# Side-chain replacements in a nanobody against Erysipelothrix glutaredoxin

The nanobody covered a surface of Erysipelothrix glutaredoxin formed by a helix and its neighbouring loops. All structures and binding outcomes described here were computed, not measured.

Target sequence: MTKIMMLTQDNCPKCMALKNYLELGLRNKYAEHIEVVKREDDPERFKSIALEHGIMATPVLIGGGEVLVDTNPSKVNAFFEKII

Starting nanobody: EVQLVESGGGLVQPGGSLRLSCAASGVTVSTYSQGWFRQAPGKGREFVATHVRYKDSSRTNYADSVKGRFTISRDNAGNSVYLQMNSLRAEDTAVYYCLFLNIDDPDSSEFKSYWGQGTQVTVSS

Modelled complex:
């Protein structure tokens, strides 16, 4: 099963918006494809992934050899449809 | 003002060695994590080596294509980061960039990050 990493954190309005869109807007359609990497839960793994991918802010989606930084609904849909 | 200046690039034959330097001012090497990335013509930027700082430790990681040939290191007194490149191959030809990243502020979702301007490495007969 293809996996997409979502880098996220607390105190992040855009992270909350993305989470709400994935859960409520998309009714968890892609939930089984998403591995959540939350800064506060696993800071060492988060830092390693962020550095390896040159991530400068949260949230991001990482998968299929690509990084999605602008996580608006239209781009999120396109991202998953390309990879899944 | 934060500045990162890469140097040490150049033209080298296959099998040769180069040492890249990234000299920092306005930030302290010991309080950031660092990475080396490269970008070949017509390709995306790819990870080469990282030095990741944790609370009580640090770790280095390497892309599979450079393991055993490249070594990242730091000089805290000289406020610099290095990439020792040995056994160079034509496919190592790229512009090399250093990155300083600090994600320690728990209240910010935008990280303190700085990139250098790049230094060209060309491996050619």
């Amino acid at each position: 099963m293809t996996k997409i990493m979502m880098l996220t954190q607390d105190n992040c309005p855009k992270c909350m918006a993305l989470k709400n869109y994935l859960e409520l807007g998309l009714r968890n359609k892609y939930a089984e494809h998403i591995e959540v990497v939350k800064r506060e839960d696993d800071p060492e793994r988060f830092k390693s992934i962020a550095l390896e991918h040159g991530i400068m802010a949260t949230p991001v989606l990482i998968g299929g050899g690509e990084v999605l930084v602008d996580t608006n609904p239209s781009k999120v849909n396109a991202f998953f449809e390309k990879i899944i | 003002e934060v500045q990162l200046v890469e140097s040490g690039g150049g033209l080298v034959q296959p099998g040769g060695s180069l040492r890249l330097s990234c000299a920092a001012s306005g930030v302290t090497v010991s309080t950031y994590s660092q990475g080396w990335f490269r970008q070949a013509p017509g390709k995306g930027r790819e990870f080469v080596a990282t030095h990741v700082r944790y609370k009580d430790s640090s770790r280095t990681n390497y892309a599979d294509s450079v393991k055993g040939r490249f070594t990242i290191s730091r000089d805290n007194a000289g406020n610099s980061v290095y990439l020792q490149m040995n056994s160079l191959r034509a496919e190592d030809t790229a512009v090399y960039y250093c990155l300083f990243l600090n994600i320690d502020d728990p209240d910010s979702s935008e990280f303190k990050s700085y990139w250098g301007q790049g230094t060209q490495v060309t491996v050619s007969s």

Numbering runs sequentially along each chain, rather than by an antibody scheme, and residues belong to the nanobody unless assigned to the target. Each round was compared with the parent sequence, the best design up to that point, and only replacements that ranked better were kept.

## 1. Thr50 to Ser and Ser108 to Ala

Thr50 in CDR2 lay against target Leu51 and Glu52, while the backbone of Ser108 in CDR3 hydrogen-bonded to target Gln9 and Arg39. The pair ranked better and entered the parent sequence. Ser50 retained only the leucine contact, and Ala108 kept both bonds, which need no side-chain hydroxyl. Neither replacement could be credited separately.

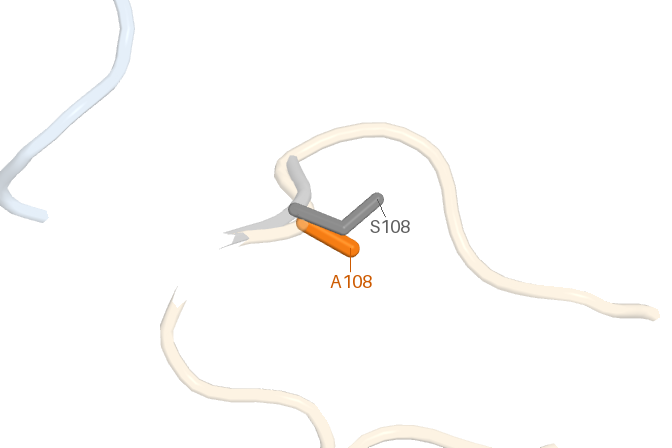
Ser108 to Ala, with the old side chain gray and the new one orange; target residues, blue in other close-ups, are too distant to appear. The close-ups each come from a single predicted structure, whose polar contacts are dashed; a bond that most other predictions lack is treated as absent in the text.

## 2. Ile103 to Glu

Ile103 in CDR3 rested on target Lys47, its backbone bonded to target Arg39. Glutamate was expected to hurt binding. It kept those contacts, reached target Phe46 and formed a salt bridge with the lysine. The cost of shielding a charge from water may have outweighed that pairing.

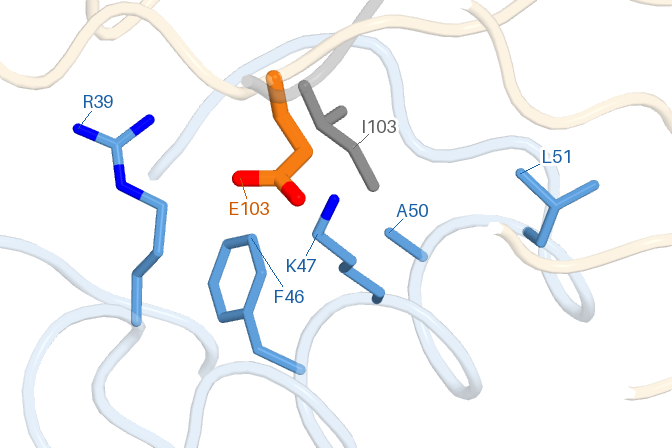
Ile103 to Glu, with target Arg39, Phe46 and Lys47.

## 3. Ser33 to Gly

Ser33 in CDR1 sat against target Leu51. With glycine, the design ranked far worse. Contact with the leucine almost vanished, and Tyr54 lost its hydrogen bond to target Glu44. Removing the side chain probably left a gap and loosened the loop.

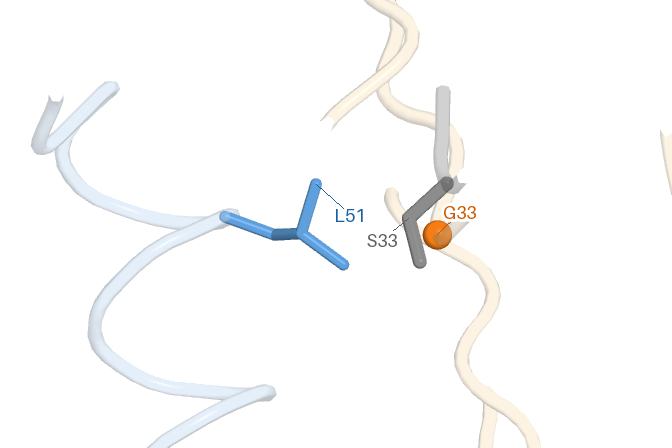
Ser33 to Gly, beside target Leu51.

## 4. Ile103 to Met

Ile103, still touching target Lys47 and Arg39, was next replaced by methionine. This was expected to help and was carried forward. Both contacts persisted, and the Pro106 backbone gained hydrogen bonds to target Asn11 and Arg39. A flexible, uncharged side chain may have let CDR3 settle more favorably.

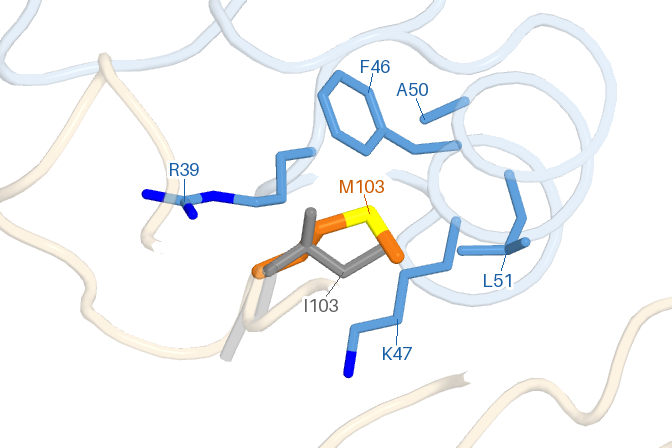
Ile103 to Met, with target Arg39, Phe46 and Lys47.

## 5. Pro106 to His

Pro106 in CDR3 held those new backbone bonds to target Asn11 and Arg39. Histidine ranked worse. It lost both bonds and only grazed the target, suggesting that the rigid proline ring had kept the loop in shape.

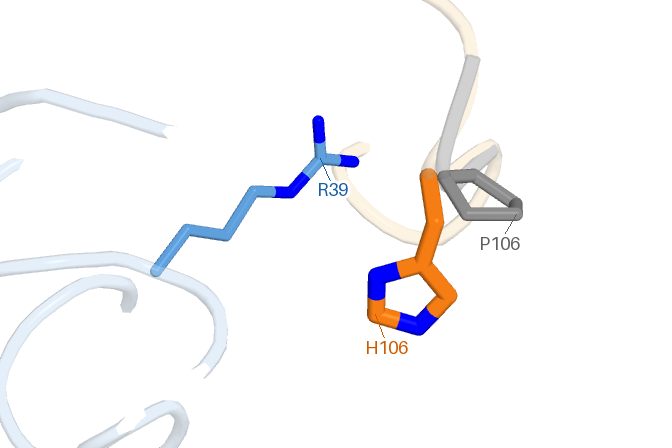
Pro106 to His, near target Arg39.

## 6. Phe111 to Leu

Phe111 in CDR3 nestled against target Phe46, Met56, Ala57 and Thr58, with a main-chain hydrogen bond to the methionine. Leucine was expected to hurt binding greatly. The complex could not be modelled reliably, so its contacts were unknown. A smaller, non-aromatic side chain plausibly underfilled this largely hydrophobic site.

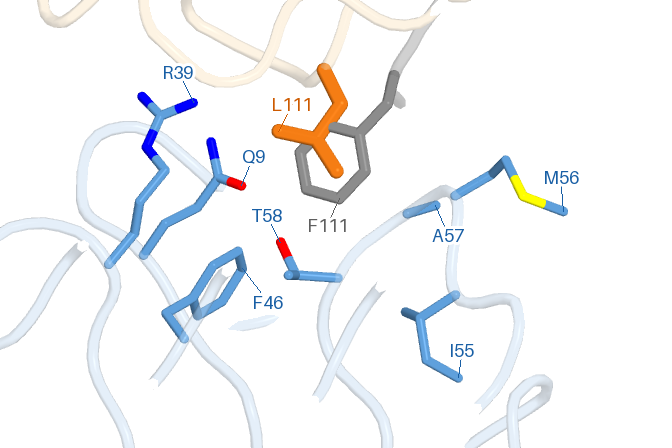
Phe111 to Leu, with target Phe46, Met56, Ala57 and Thr58.

## 7. Val52 to Ile and Leu99 to Glu

Val52 in CDR2 contacted target Lys47, Ser48 and Leu51, whereas Leu99 in CDR3 merely brushed target Gly54. Together the replacements ranked far worse. Ile52 kept the same partners, and Glu99 lay at the fringe of target Leu51 and Met56. An unpaired charge near these nonpolar residues was a plausible cause, though it was not isolated.

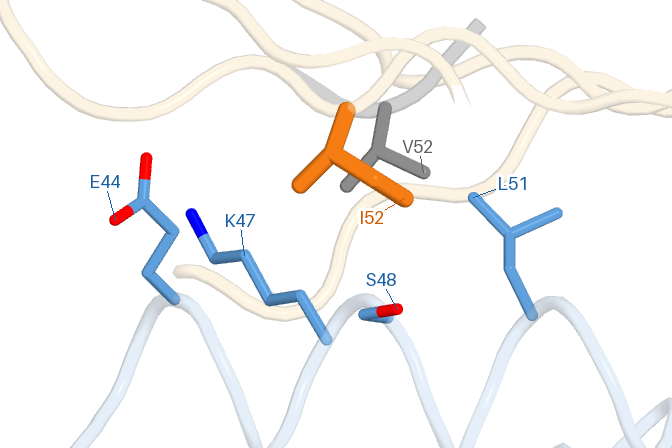
Val52 to Ile, with target Lys47, Ser48 and Leu51.

## 8. Val52 to Leu and Tyr54 to Met

Val52 again started against target Lys47, Ser48 and Leu51. Nearby in CDR2, Tyr54 touched target Glu44 and Lys47 and hydrogen-bonded to the glutamate's backbone. The combination ranked better and became the parent sequence. Leu52 preserved the valine's contacts, while Met54 kept only the packing on target Glu44. The contacts did not explain the gain or show which replacement supplied it.

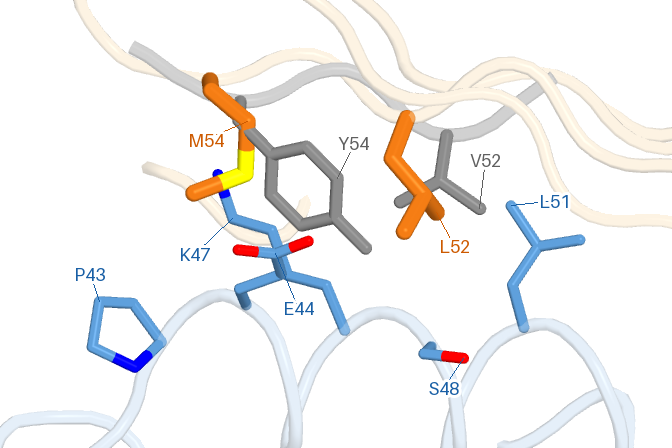
Val52 to Leu and Tyr54 to Met, with target Glu44, Lys47, Ser48 and Leu51.

## 9. Met54 to Leu

Met54 leaned on target Glu44. Leucine left the ranking essentially unchanged, so methionine stayed. The same contact formed, implying that either nonpolar side chain could serve.

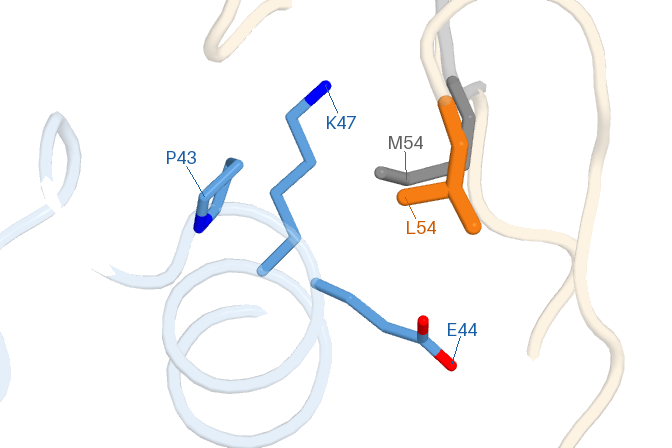
Met54 to Leu, with target Pro43, Glu44 and Lys47.

## 10. Leu99 to Phe

Leu99 scarcely reached target Gly54. Phenylalanine ranked about the same. Its ring met target Leu51, Gly54 and Met56, but Arg53 lost its backbone bond to target Lys47 and Arg59 its packing on target Glu44. Gains and losses may have cancelled.

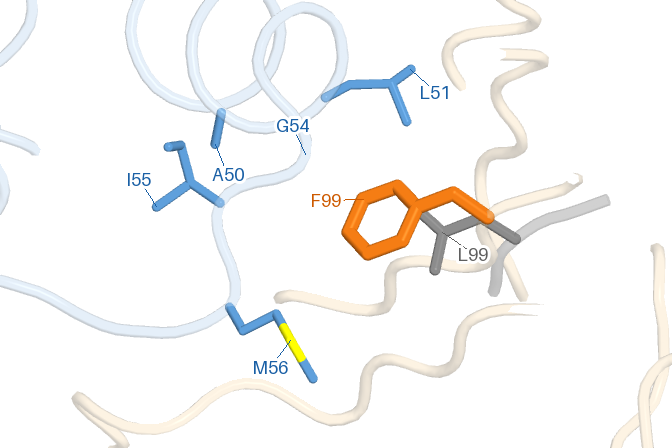
Leu99 to Phe, with target Leu51, Gly54 and Met56.

## 11. Met103 to Gln and Phe111 to Met

Met103 touched target Lys47 and Arg39, and Phe111 occupied its site between target Phe46 and residues 56 to 58. This design ranked far worse. Gln103 added a hydrogen bond to the target Lys47 backbone, while Met111 lost target Ala57 and Thr58. In light of round 6, the missing ring was the likelier cause, although glutamine may have contributed.

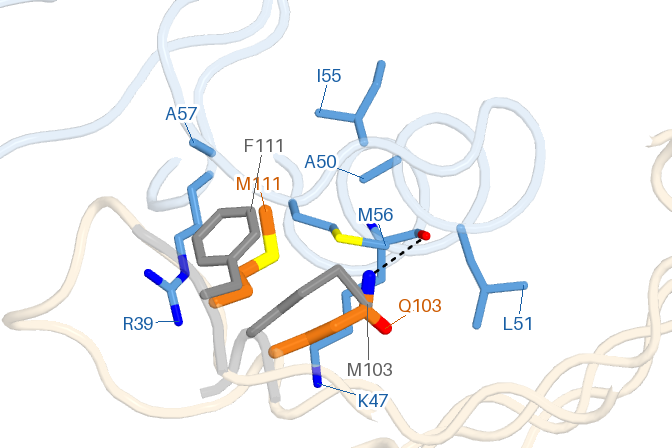
Met103 to Gln and Phe111 to Met, with target Arg39, Lys47, Met56 and Ala57.

## 12. Met103 to Ile and Ser109 to Thr

Met103 lay on target Lys47, bonded to target Arg39. Ser109 in CDR3 touched target Cys12 and paired main chains with target Thr58. The replacements were expected to hurt. Both positions kept their contacts, and Thr109 also reached target Gln9. Reversing round 4 could account for the decline, leaving threonine's effect uncertain.

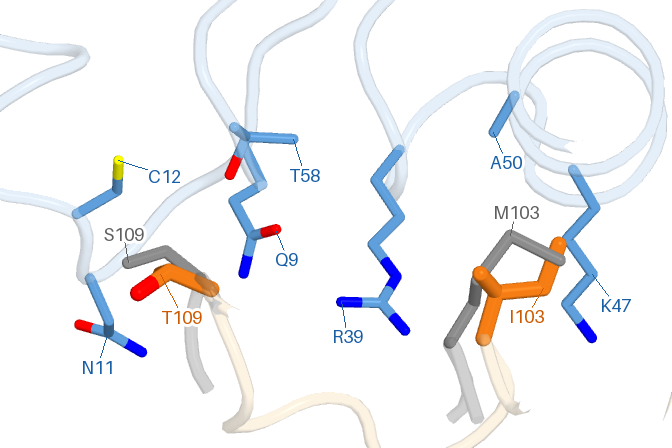
Met103 to Ile and Ser109 to Thr, with target Gln9, Cys12, Lys47 and Thr58.

## 13. Gly35 to Asn and Ser109 to Ala

Gly35 in CDR1 hardly met target Leu51, and Ser109 adjoined target Cys12 and Thr58. The result ranked worse. Asn35 packed against the leucine and bonded to its backbone, Ala109 kept the serine's contacts, and Phe111 lost target Thr58. Crowding at position 35 or loss of the serine hydroxyl might have been responsible.

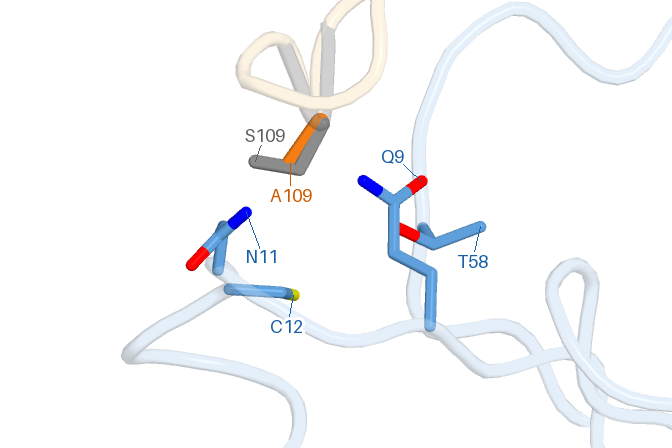
Ser109 to Ala, with target Cys12 and Thr58.

## 14. Asp105 to Ile

Asp105 in CDR3 hydrogen-bonded through its backbone to target Arg39. Isoleucine was expected to hurt. That bond survived, but the one from Pro106 to target Asn11 did not. Aspartate may have better suited the loop's shape and the nearby positive charge.

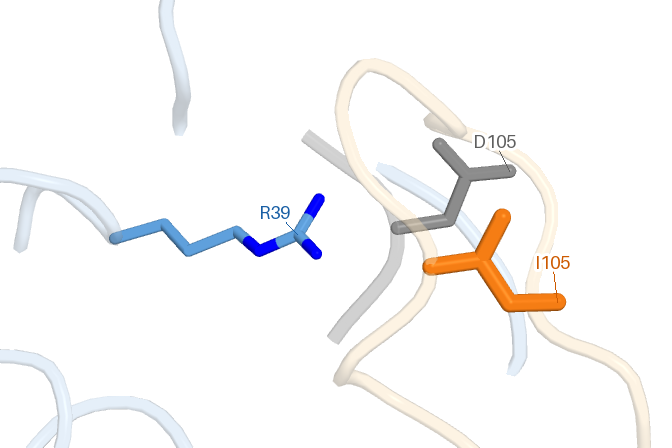
Asp105 to Ile, beside target Arg39.

## 15. Phe111 to Trp

Phe111 was in contact with target Phe46, Met56, Ala57 and Thr58. Tryptophan made little difference to the ranking and was not adopted. It retained these partners, added target Ala50 and Ile55, and hydrogen-bonded to target Gln9. The site apparently accepted either aromatic ring without rewarding extra size.

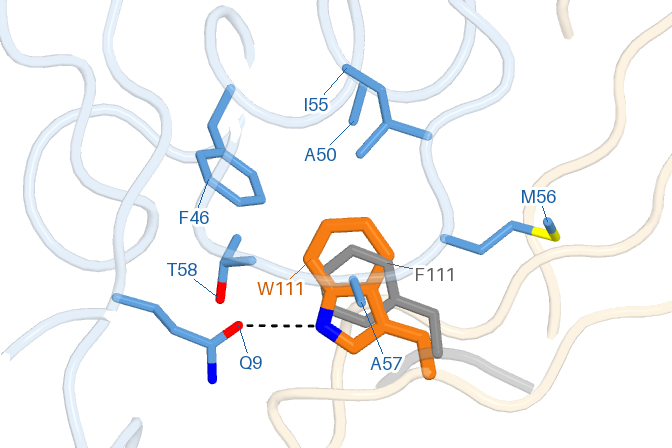
Phe111 to Trp, with target Gln9, Phe46, Ala50 and Ile55 to Thr58.

## 16. Ala108 to Met and Ser109 to Arg

The Ala108 backbone bonded to target Gln9 and Arg39, while Ser109 sat by target Cys12 and Thr58. The pair ranked worse. Met108 added no contacts. Arg109 gained a bond to the target Thr58 backbone but pressed against target Lys14, so repulsion between positive charges may have contributed.

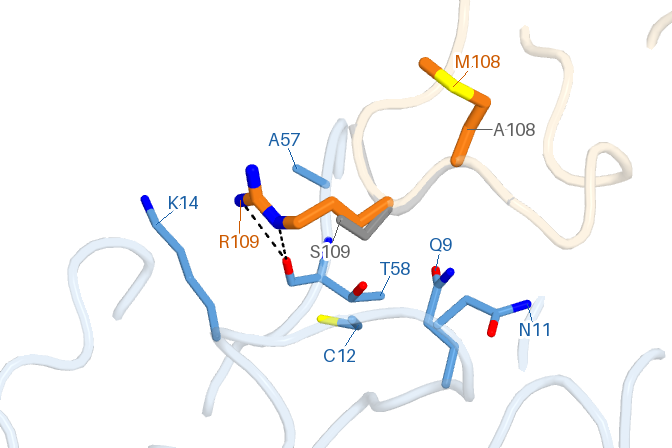
Ala108 to Met and Ser109 to Arg, with target Gln9, Cys12, Lys14 and Thr58.

## 17. Arg53 to Asn

Arg53 in CDR2 made a backbone hydrogen bond to target Lys47. With asparagine the ranking barely moved, and arginine remained. The bond persisted, suggesting that the side chain mattered little.

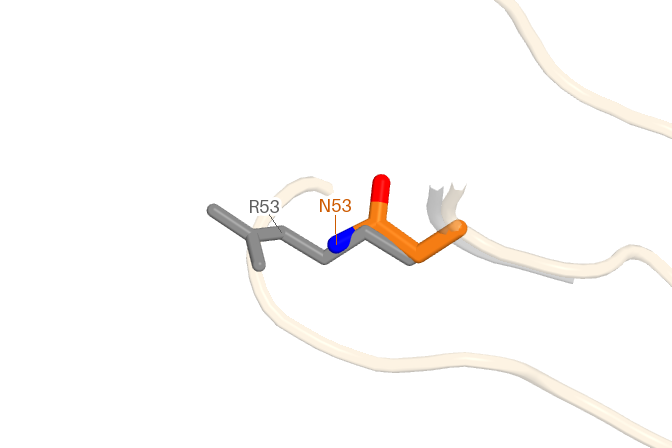
Arg53 to Asn, with no target residue near enough to be drawn.

## The resulting design and what the predictions favor

The best design arose in round 8 and carried Ser50, Leu52, Met54, Met103 and Ala108. It ranked far better than the start, with a confidently predicted interface.

Final nanobody: EVQLVESGGGLVQPGGSLRLSCAASGVTVSTYSQGWFRQAPGKGREFVASHLRMKDSSRTNYADSVKGRFTISRDNAGNSVYLQMNSLRAEDTAVYYCLFLNMDDPDASEFKSYWGQGTQVTVSS

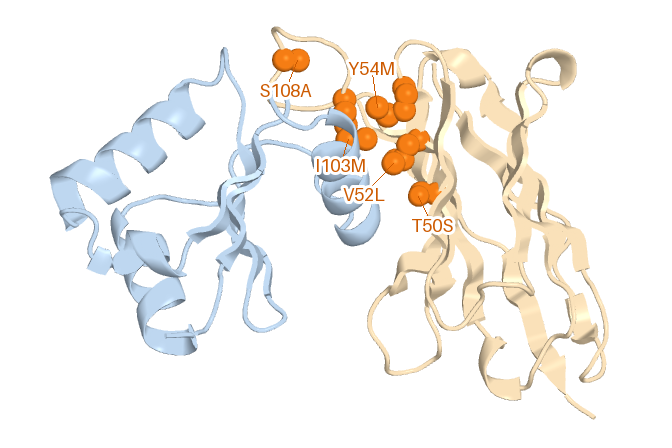
The final complex, with the target pale blue, the nanobody pale orange and side chains differing from the start as orange spheres.

The predictions favored an aromatic residue at position 111, against target Phe46 and Met56 to Thr58, and a flexible, nonpolar methionine at 103 over target Lys47. The CDR3 backbone engaged target Gln9, Asn11, Arg39 and Thr58, and fared best with Asp105, Pro106 and small residues at 108 and 109, although the last two were only varied in paired replacements.

Along the target helix, the favored design placed Ser50 and Leu52 against target Leu51, kept serine at 33, and set methionine or leucine at 54 against target Glu44. Asp104 and Arg59, never varied, formed salt bridges with target Lys47 and Glu44, respectively.

The predictions argued against losing the ring at 111, glycine at 33 and glutamate at 103, and more tentatively against glutamate at 99 and arginine at 109. Additional contacts alone did not reliably improve predicted binding.